Side chains at the interface between a minibinder and DsrC

A tyrosine, with an aromatic ring to pack against and a hydroxyl for hydrogen bonding, stood out on the target surface of DsrC, a bacterial sulfur relay protein. It shared a largely helical site with an isoleucine, an arginine, a lysine and several other polar residues.

Target sequence: MQKVIAGYTVDVTQEGYLVNQSQWNKDIASEIAKELGIEDLTPGHWKVIEFLQKDFAETGKIPTIRRVNKVGNIGTQELYALFPEGPLLKATKIGGLSKPVSCV

Starting minibinder, 74 residues: SYMKSLFNDFEQFVNTALANLGDDPAQTIRQFLAFADFMKEQYQKHKSQLSPAQKRRYERLVRKGDRLERRLLQ

All structures here were predicted, and every outcome was computed from their interfaces rather than measured. Each step was compared with the current lead, the best design up to that point.

Step 1 made F13W in the binder's first helix, where Phe13 lay against target Arg66. The variant ranked higher and became the current lead. Trp13 kept that contact, reached target Ile65 and hydrogen-bonded to target Asn69, although binder Gln12 lost touch with target Thr64. The larger indole, with its NH donor, probably suited this partly polar patch.

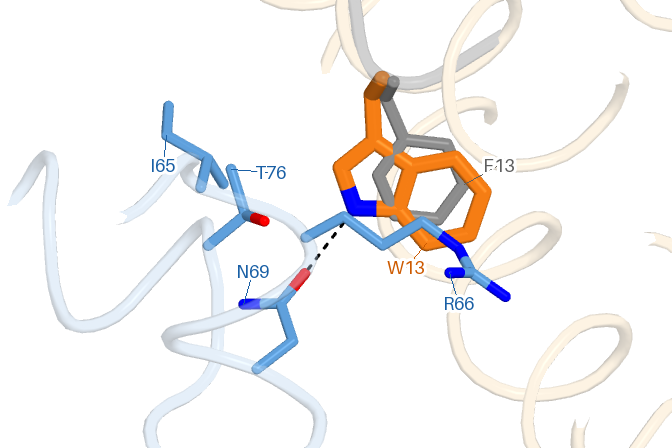
F13W near target Ile65, Arg66 and Asn69, with the old side chain gray, the new one orange and target residues blue. The close-ups each come from a single predicted structure, whose polar contacts are dashed; only those that persist from model to model count as bonds in the text.

Step 2, A17E, replaced a first-helix alanine that also touched target Arg66. The predicted effect was strongly negative, and Ala17 stayed. The variant could not be placed reliably on the target. Glutamate can pair with arginine, but there may have been too little room for it here.

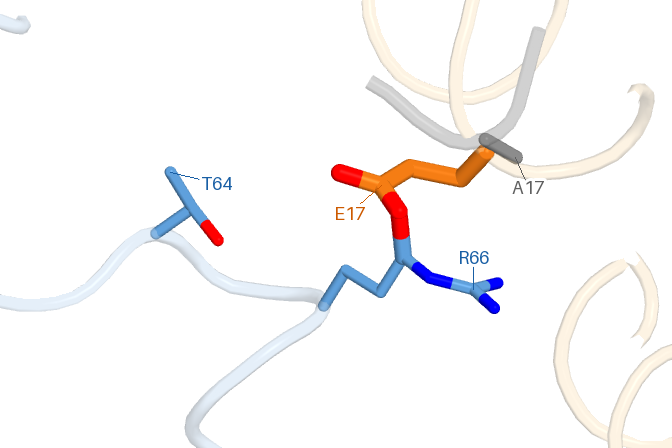
A17E beside target Thr64 and Arg66.

In step 3, F38R changed a second-helix phenylalanine resting on target Gln77 and Tyr80. It ranked far lower and was dropped. No dependable complex emerged, plausibly because a flexible, charged side chain could not reproduce the ring's packing.

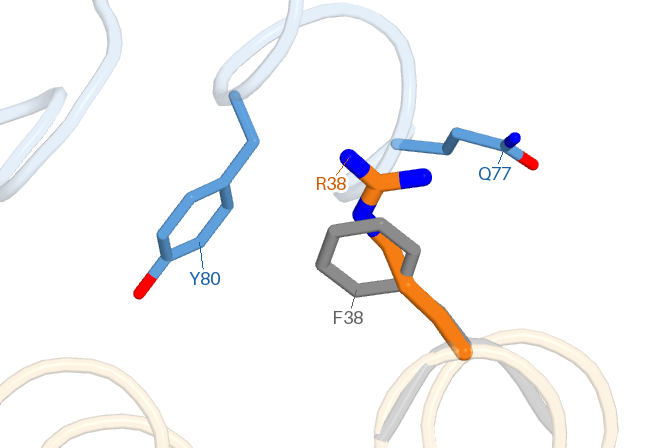
F38R with target Gln77 and Tyr80.

Step 4 combined D23E+Q27D+F38Y. Binder Asp23, in a loop, grazed target Arg66 and Lys70; in the second helix, Gln27 hydrogen-bonded to that lysine and Phe38 met target Gln77 and Tyr80. The set was predicted to be damaging and was discarded. Its binding geometry was uncertain, and no single substitution could be blamed.

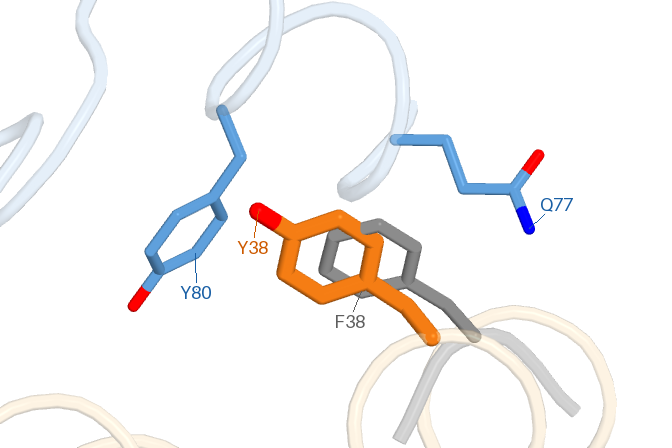
F38Y with target Gln77 and Tyr80.

Step 5 introduced F35R in the second helix, where Phe35 contacted target Thr76. The ranking fell sharply, so phenylalanine remained. The variant had no trustworthy placement, perhaps reflecting the cost of partly burying a charge.

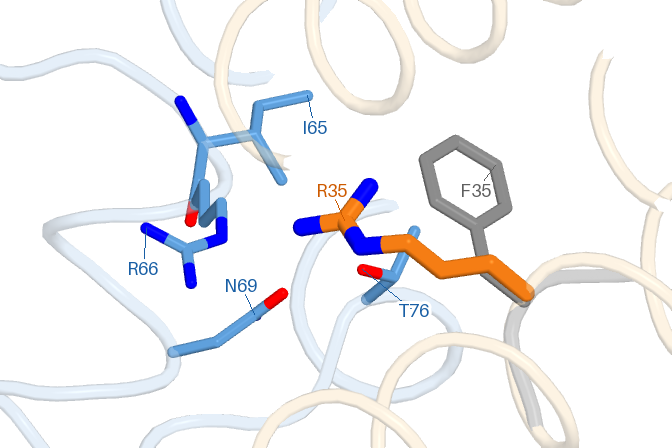
F35R among target Ile65, Arg66, Asn69 and Thr76.

Step 6 was A17E+N20Q+D24W. Binder Ala17 sat against target Arg66, while loop residues Asn20 and Asp24 only brushed target Arg66 and Lys70, respectively. The combination ranked far lower and was set aside. Its contacts were unresolved. A17E had done similar harm alone and may have sufficed, leaving the loop substitutions unjudged.

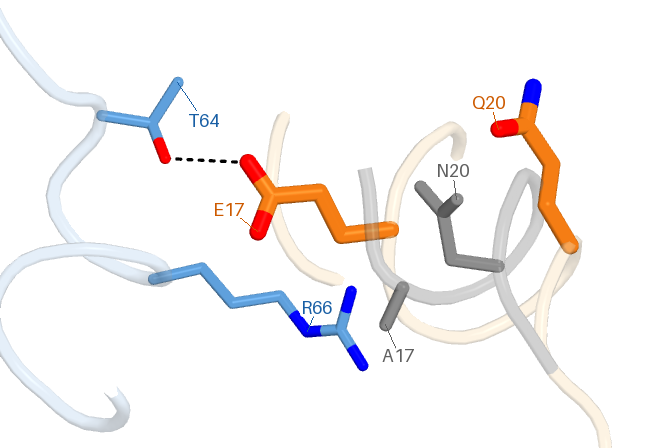
A17E+N20Q near target Thr64 and Arg66.

In step 7, S5I replaced a first-helix serine in faint contact with target Tyr80. It was predicted to be advantageous and joined the current lead. Ile5 packed against target Gly86, suggesting that closer contact with this target loop helped.

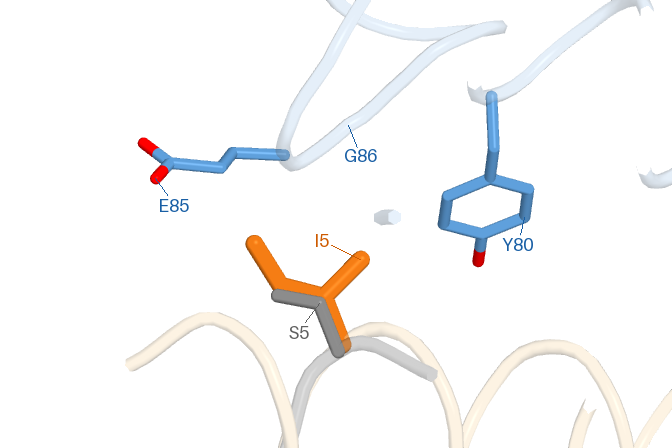
S5I beside target Tyr80, Glu85 and Gly86.

Step 8, Q27K, exchanged the glutamine that hydrogen-bonded to target Lys70. The predicted effect was negative, and Gln27 was retained. Lys27 bonded to target Asn73 instead, possibly turned away from Lys70 by their like charges.

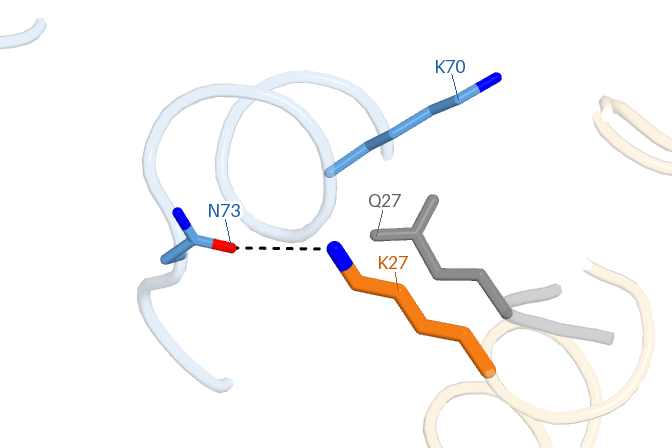
Q27K with target Lys70 and Asn73.

Step 9 made D9A in the first helix, where Asp9 touched target Ile65 and hydrogen-bonded to target Tyr80. This was predicted to be severely damaging and was not kept. No reliable arrangement was found. Alanine's side chain cannot accept a hydrogen bond, so losing the link to the tyrosine was a likely cause.

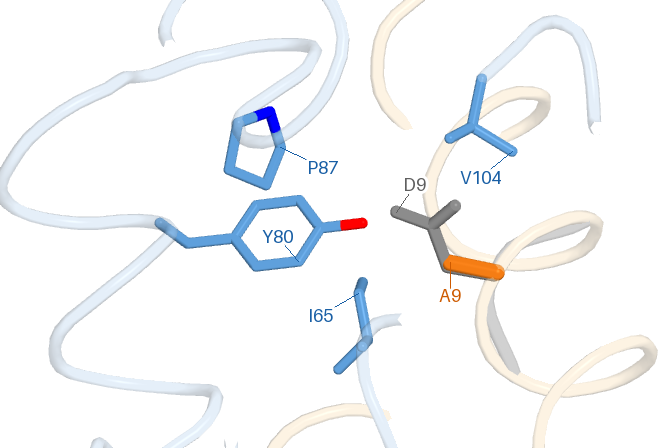
D9A near target Ile65, Tyr80 and Pro87.

Step 10 was Q31F, at a second-helix glutamine that lay against target Asn69 and hydrogen-bonded to its backbone. The variant ranked higher and took over as the current lead. Phe31 covered target Asn69 and Gly75, while binder Asp23, Gln27 and Thr28 gained contacts with target Lys70. The benefit may have come from the ring, from this adjustment nearby, or both.

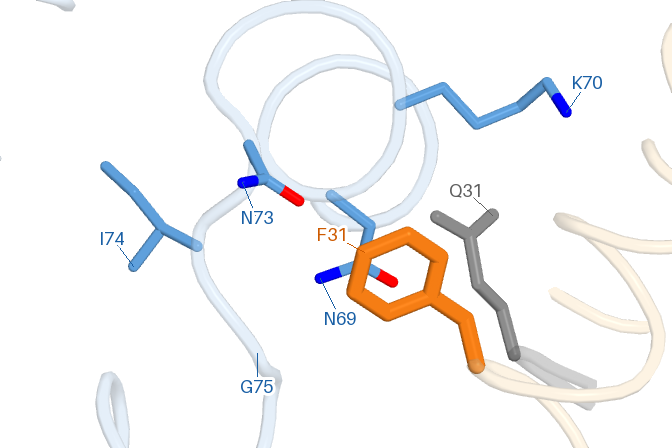
Q31F among target Asn69, Lys70 and Gly75.

In step 11, L6I altered a first-helix leucine that leaned on target Tyr80. It ranked far lower, and Leu6 stayed. The complex was too uncertain for contacts to explain so large a response to so modest a change.

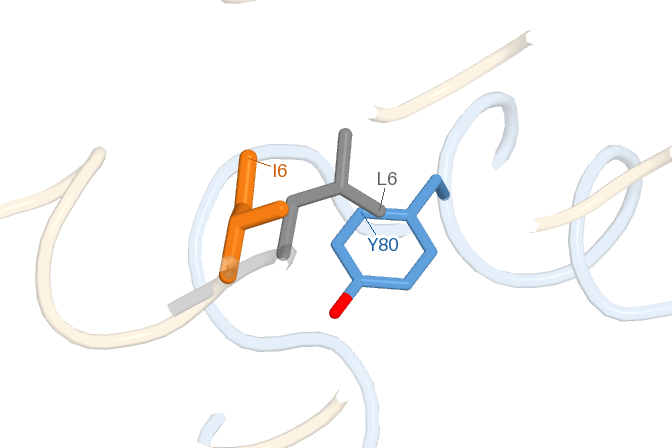
L6I beside target Tyr80.

Step 12 introduced T16E in the first helix, where Thr16 touched target Arg66. The predicted effect was positive, and the substitution was carried forward. Glu16 still met the arginine and added packing and a hydrogen bond with target Thr64. Its longer reach probably helped, as might its negative charge near a basic residue.

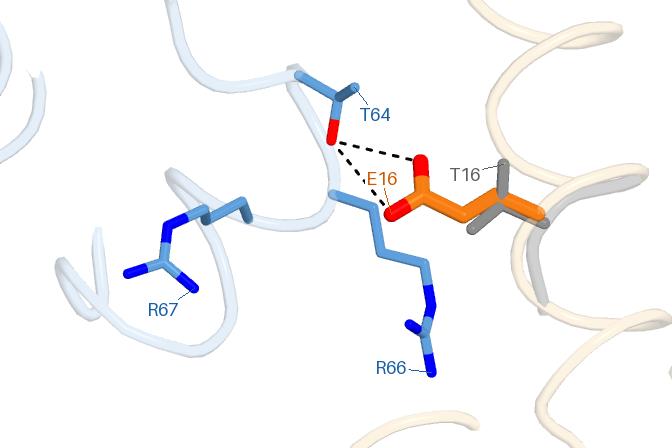
T16E with target Thr64, Arg66 and Arg67.

Step 13, F35V, returned to the phenylalanine resting on target Thr76. Valine was predicted to be highly damaging, leaving the current lead unchanged. No convincing complex formed in the model. Together with F35R, this suggested that the position needed bulk as well as nonpolar character.

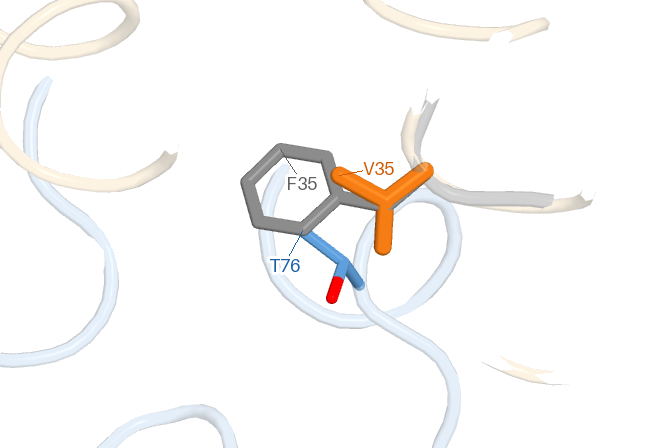
F35V beside target Thr76.

Step 14 repeated L6I, with Leu6 still against target Tyr80 but Glu16 now in the binder. This time it was predicted to be tolerated, ranking about level, and was not adopted. Ile6 preserved the tyrosine contact. The contacts did not explain the contrast with step 11, a caution against generalizing from one background.

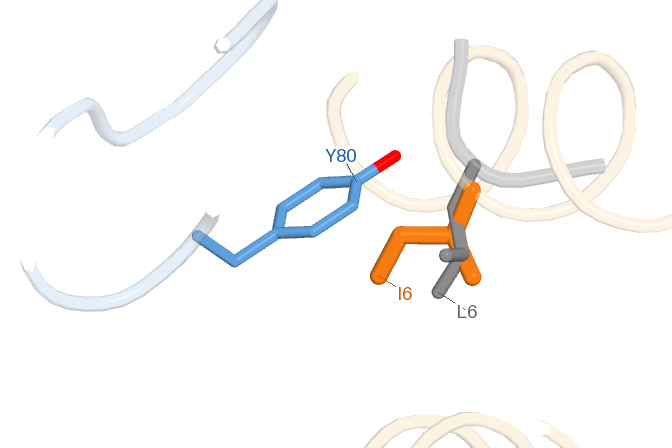
L6I with target Tyr80.

In step 15, Q27T shortened a glutamine that lay along target Lys70 and hydrogen-bonded to its side chain and backbone. The ranking hardly moved, and the current lead stood. Thr27 kept the packing without the hydrogen bonds, while binder Phe31 gained contact with the same lysine, perhaps compensating.

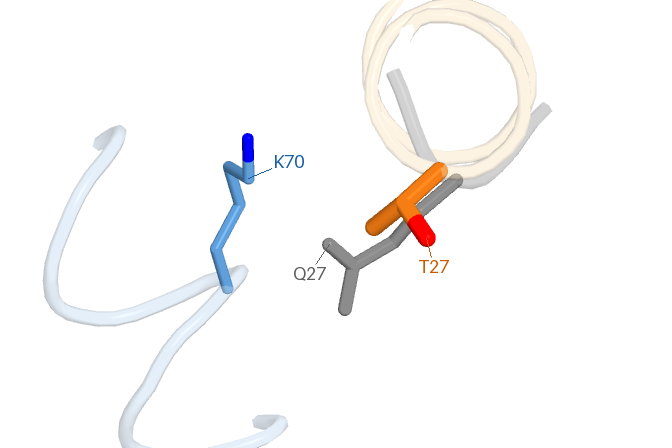
Q27T beside target Lys70.

Step 16 combined Y2L+I5S+L6I in the first helix. Binder Tyr2 touched target Tyr80 and Glu85, Ile5 now only skimmed those two and target Gly86, and Leu6 met Tyr80. The set ranked higher and became the current lead. Leu2 and Ile6 maintained the packing, and Ile6 added a backbone hydrogen bond with Tyr80. The restored Ser5 lay against Glu85 and hydrogen-bonded to Tyr80 and the Gly86 backbone. Since isoleucine had outranked serine in step 7, the preference at position 5 probably depended on its surroundings, and the credit belonged to the set.

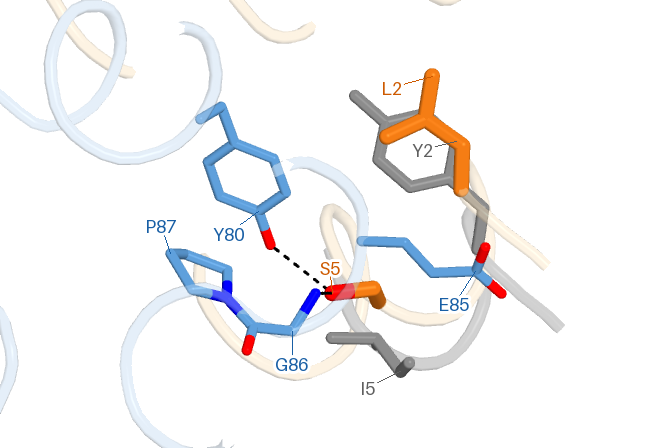
Y2L+I5S near target Tyr80, Glu85 and Gly86.

Step 17 was D23E+F31D+L33Q. Binder Asp23 made a salt bridge with target Arg66 and a backbone hydrogen bond with target Lys70, Phe31 touched target Asn69, and Leu33 in the second helix had no consistent target partner. The predicted effect was about neutral, and the set was not carried forward. Glu23 formed salt bridges with both basic residues, Asp31 made only glancing contact, Gln33 still lacked a partner, and binder Gln27 lost its hydrogen bond to Lys70. Gains and losses may have cancelled.

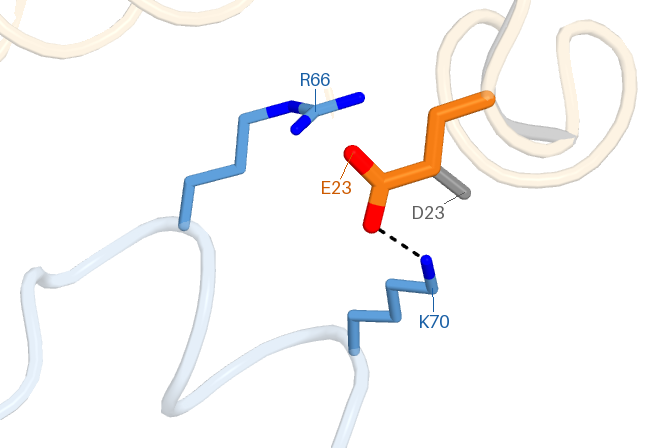
D23E with target Arg66 and Lys70.

The best design overall came from step 16. It differed from the start by Y2L+L6I+F13W+T16E+Q31F, ranked far higher, and had a confidently predicted interface.

Final sequence: SLMKSIFNDFEQWVNEALANLGDDPAQTIRFFLAFADFMKEQYQKHKSQLSPAQKRRYERLVRKGDRLERRLLQ

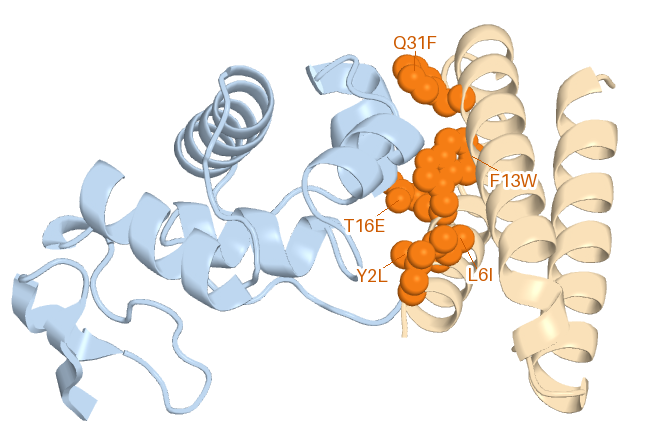
The final complex, with DsrC pale blue, the binder pale orange and side chains that differ from the start as orange spheres.

Around target Tyr80, the predictions favored a binder with a hydrogen bond acceptor, Asp9, and an aromatic ring, Phe38, along with Leu2, Ser5 and Ile6 as a group. Against target Thr76 they favored the bulky, nonpolar Phe35. Along the target stretch from Thr64 to Lys70, they preferred the large hydrogen-bonding ring of Trp13, the long acidic Glu16 and the small Ala17. Binder Phe31 outranked glutamine but was replaceable within one combination, and position 27 accepted neutral, polar glutamine or threonine. The choices to avoid, by these predictions, were arginine at binder positions 35 or 38, valine at 35, alanine at 9, glutamate at 17 and lysine at 27.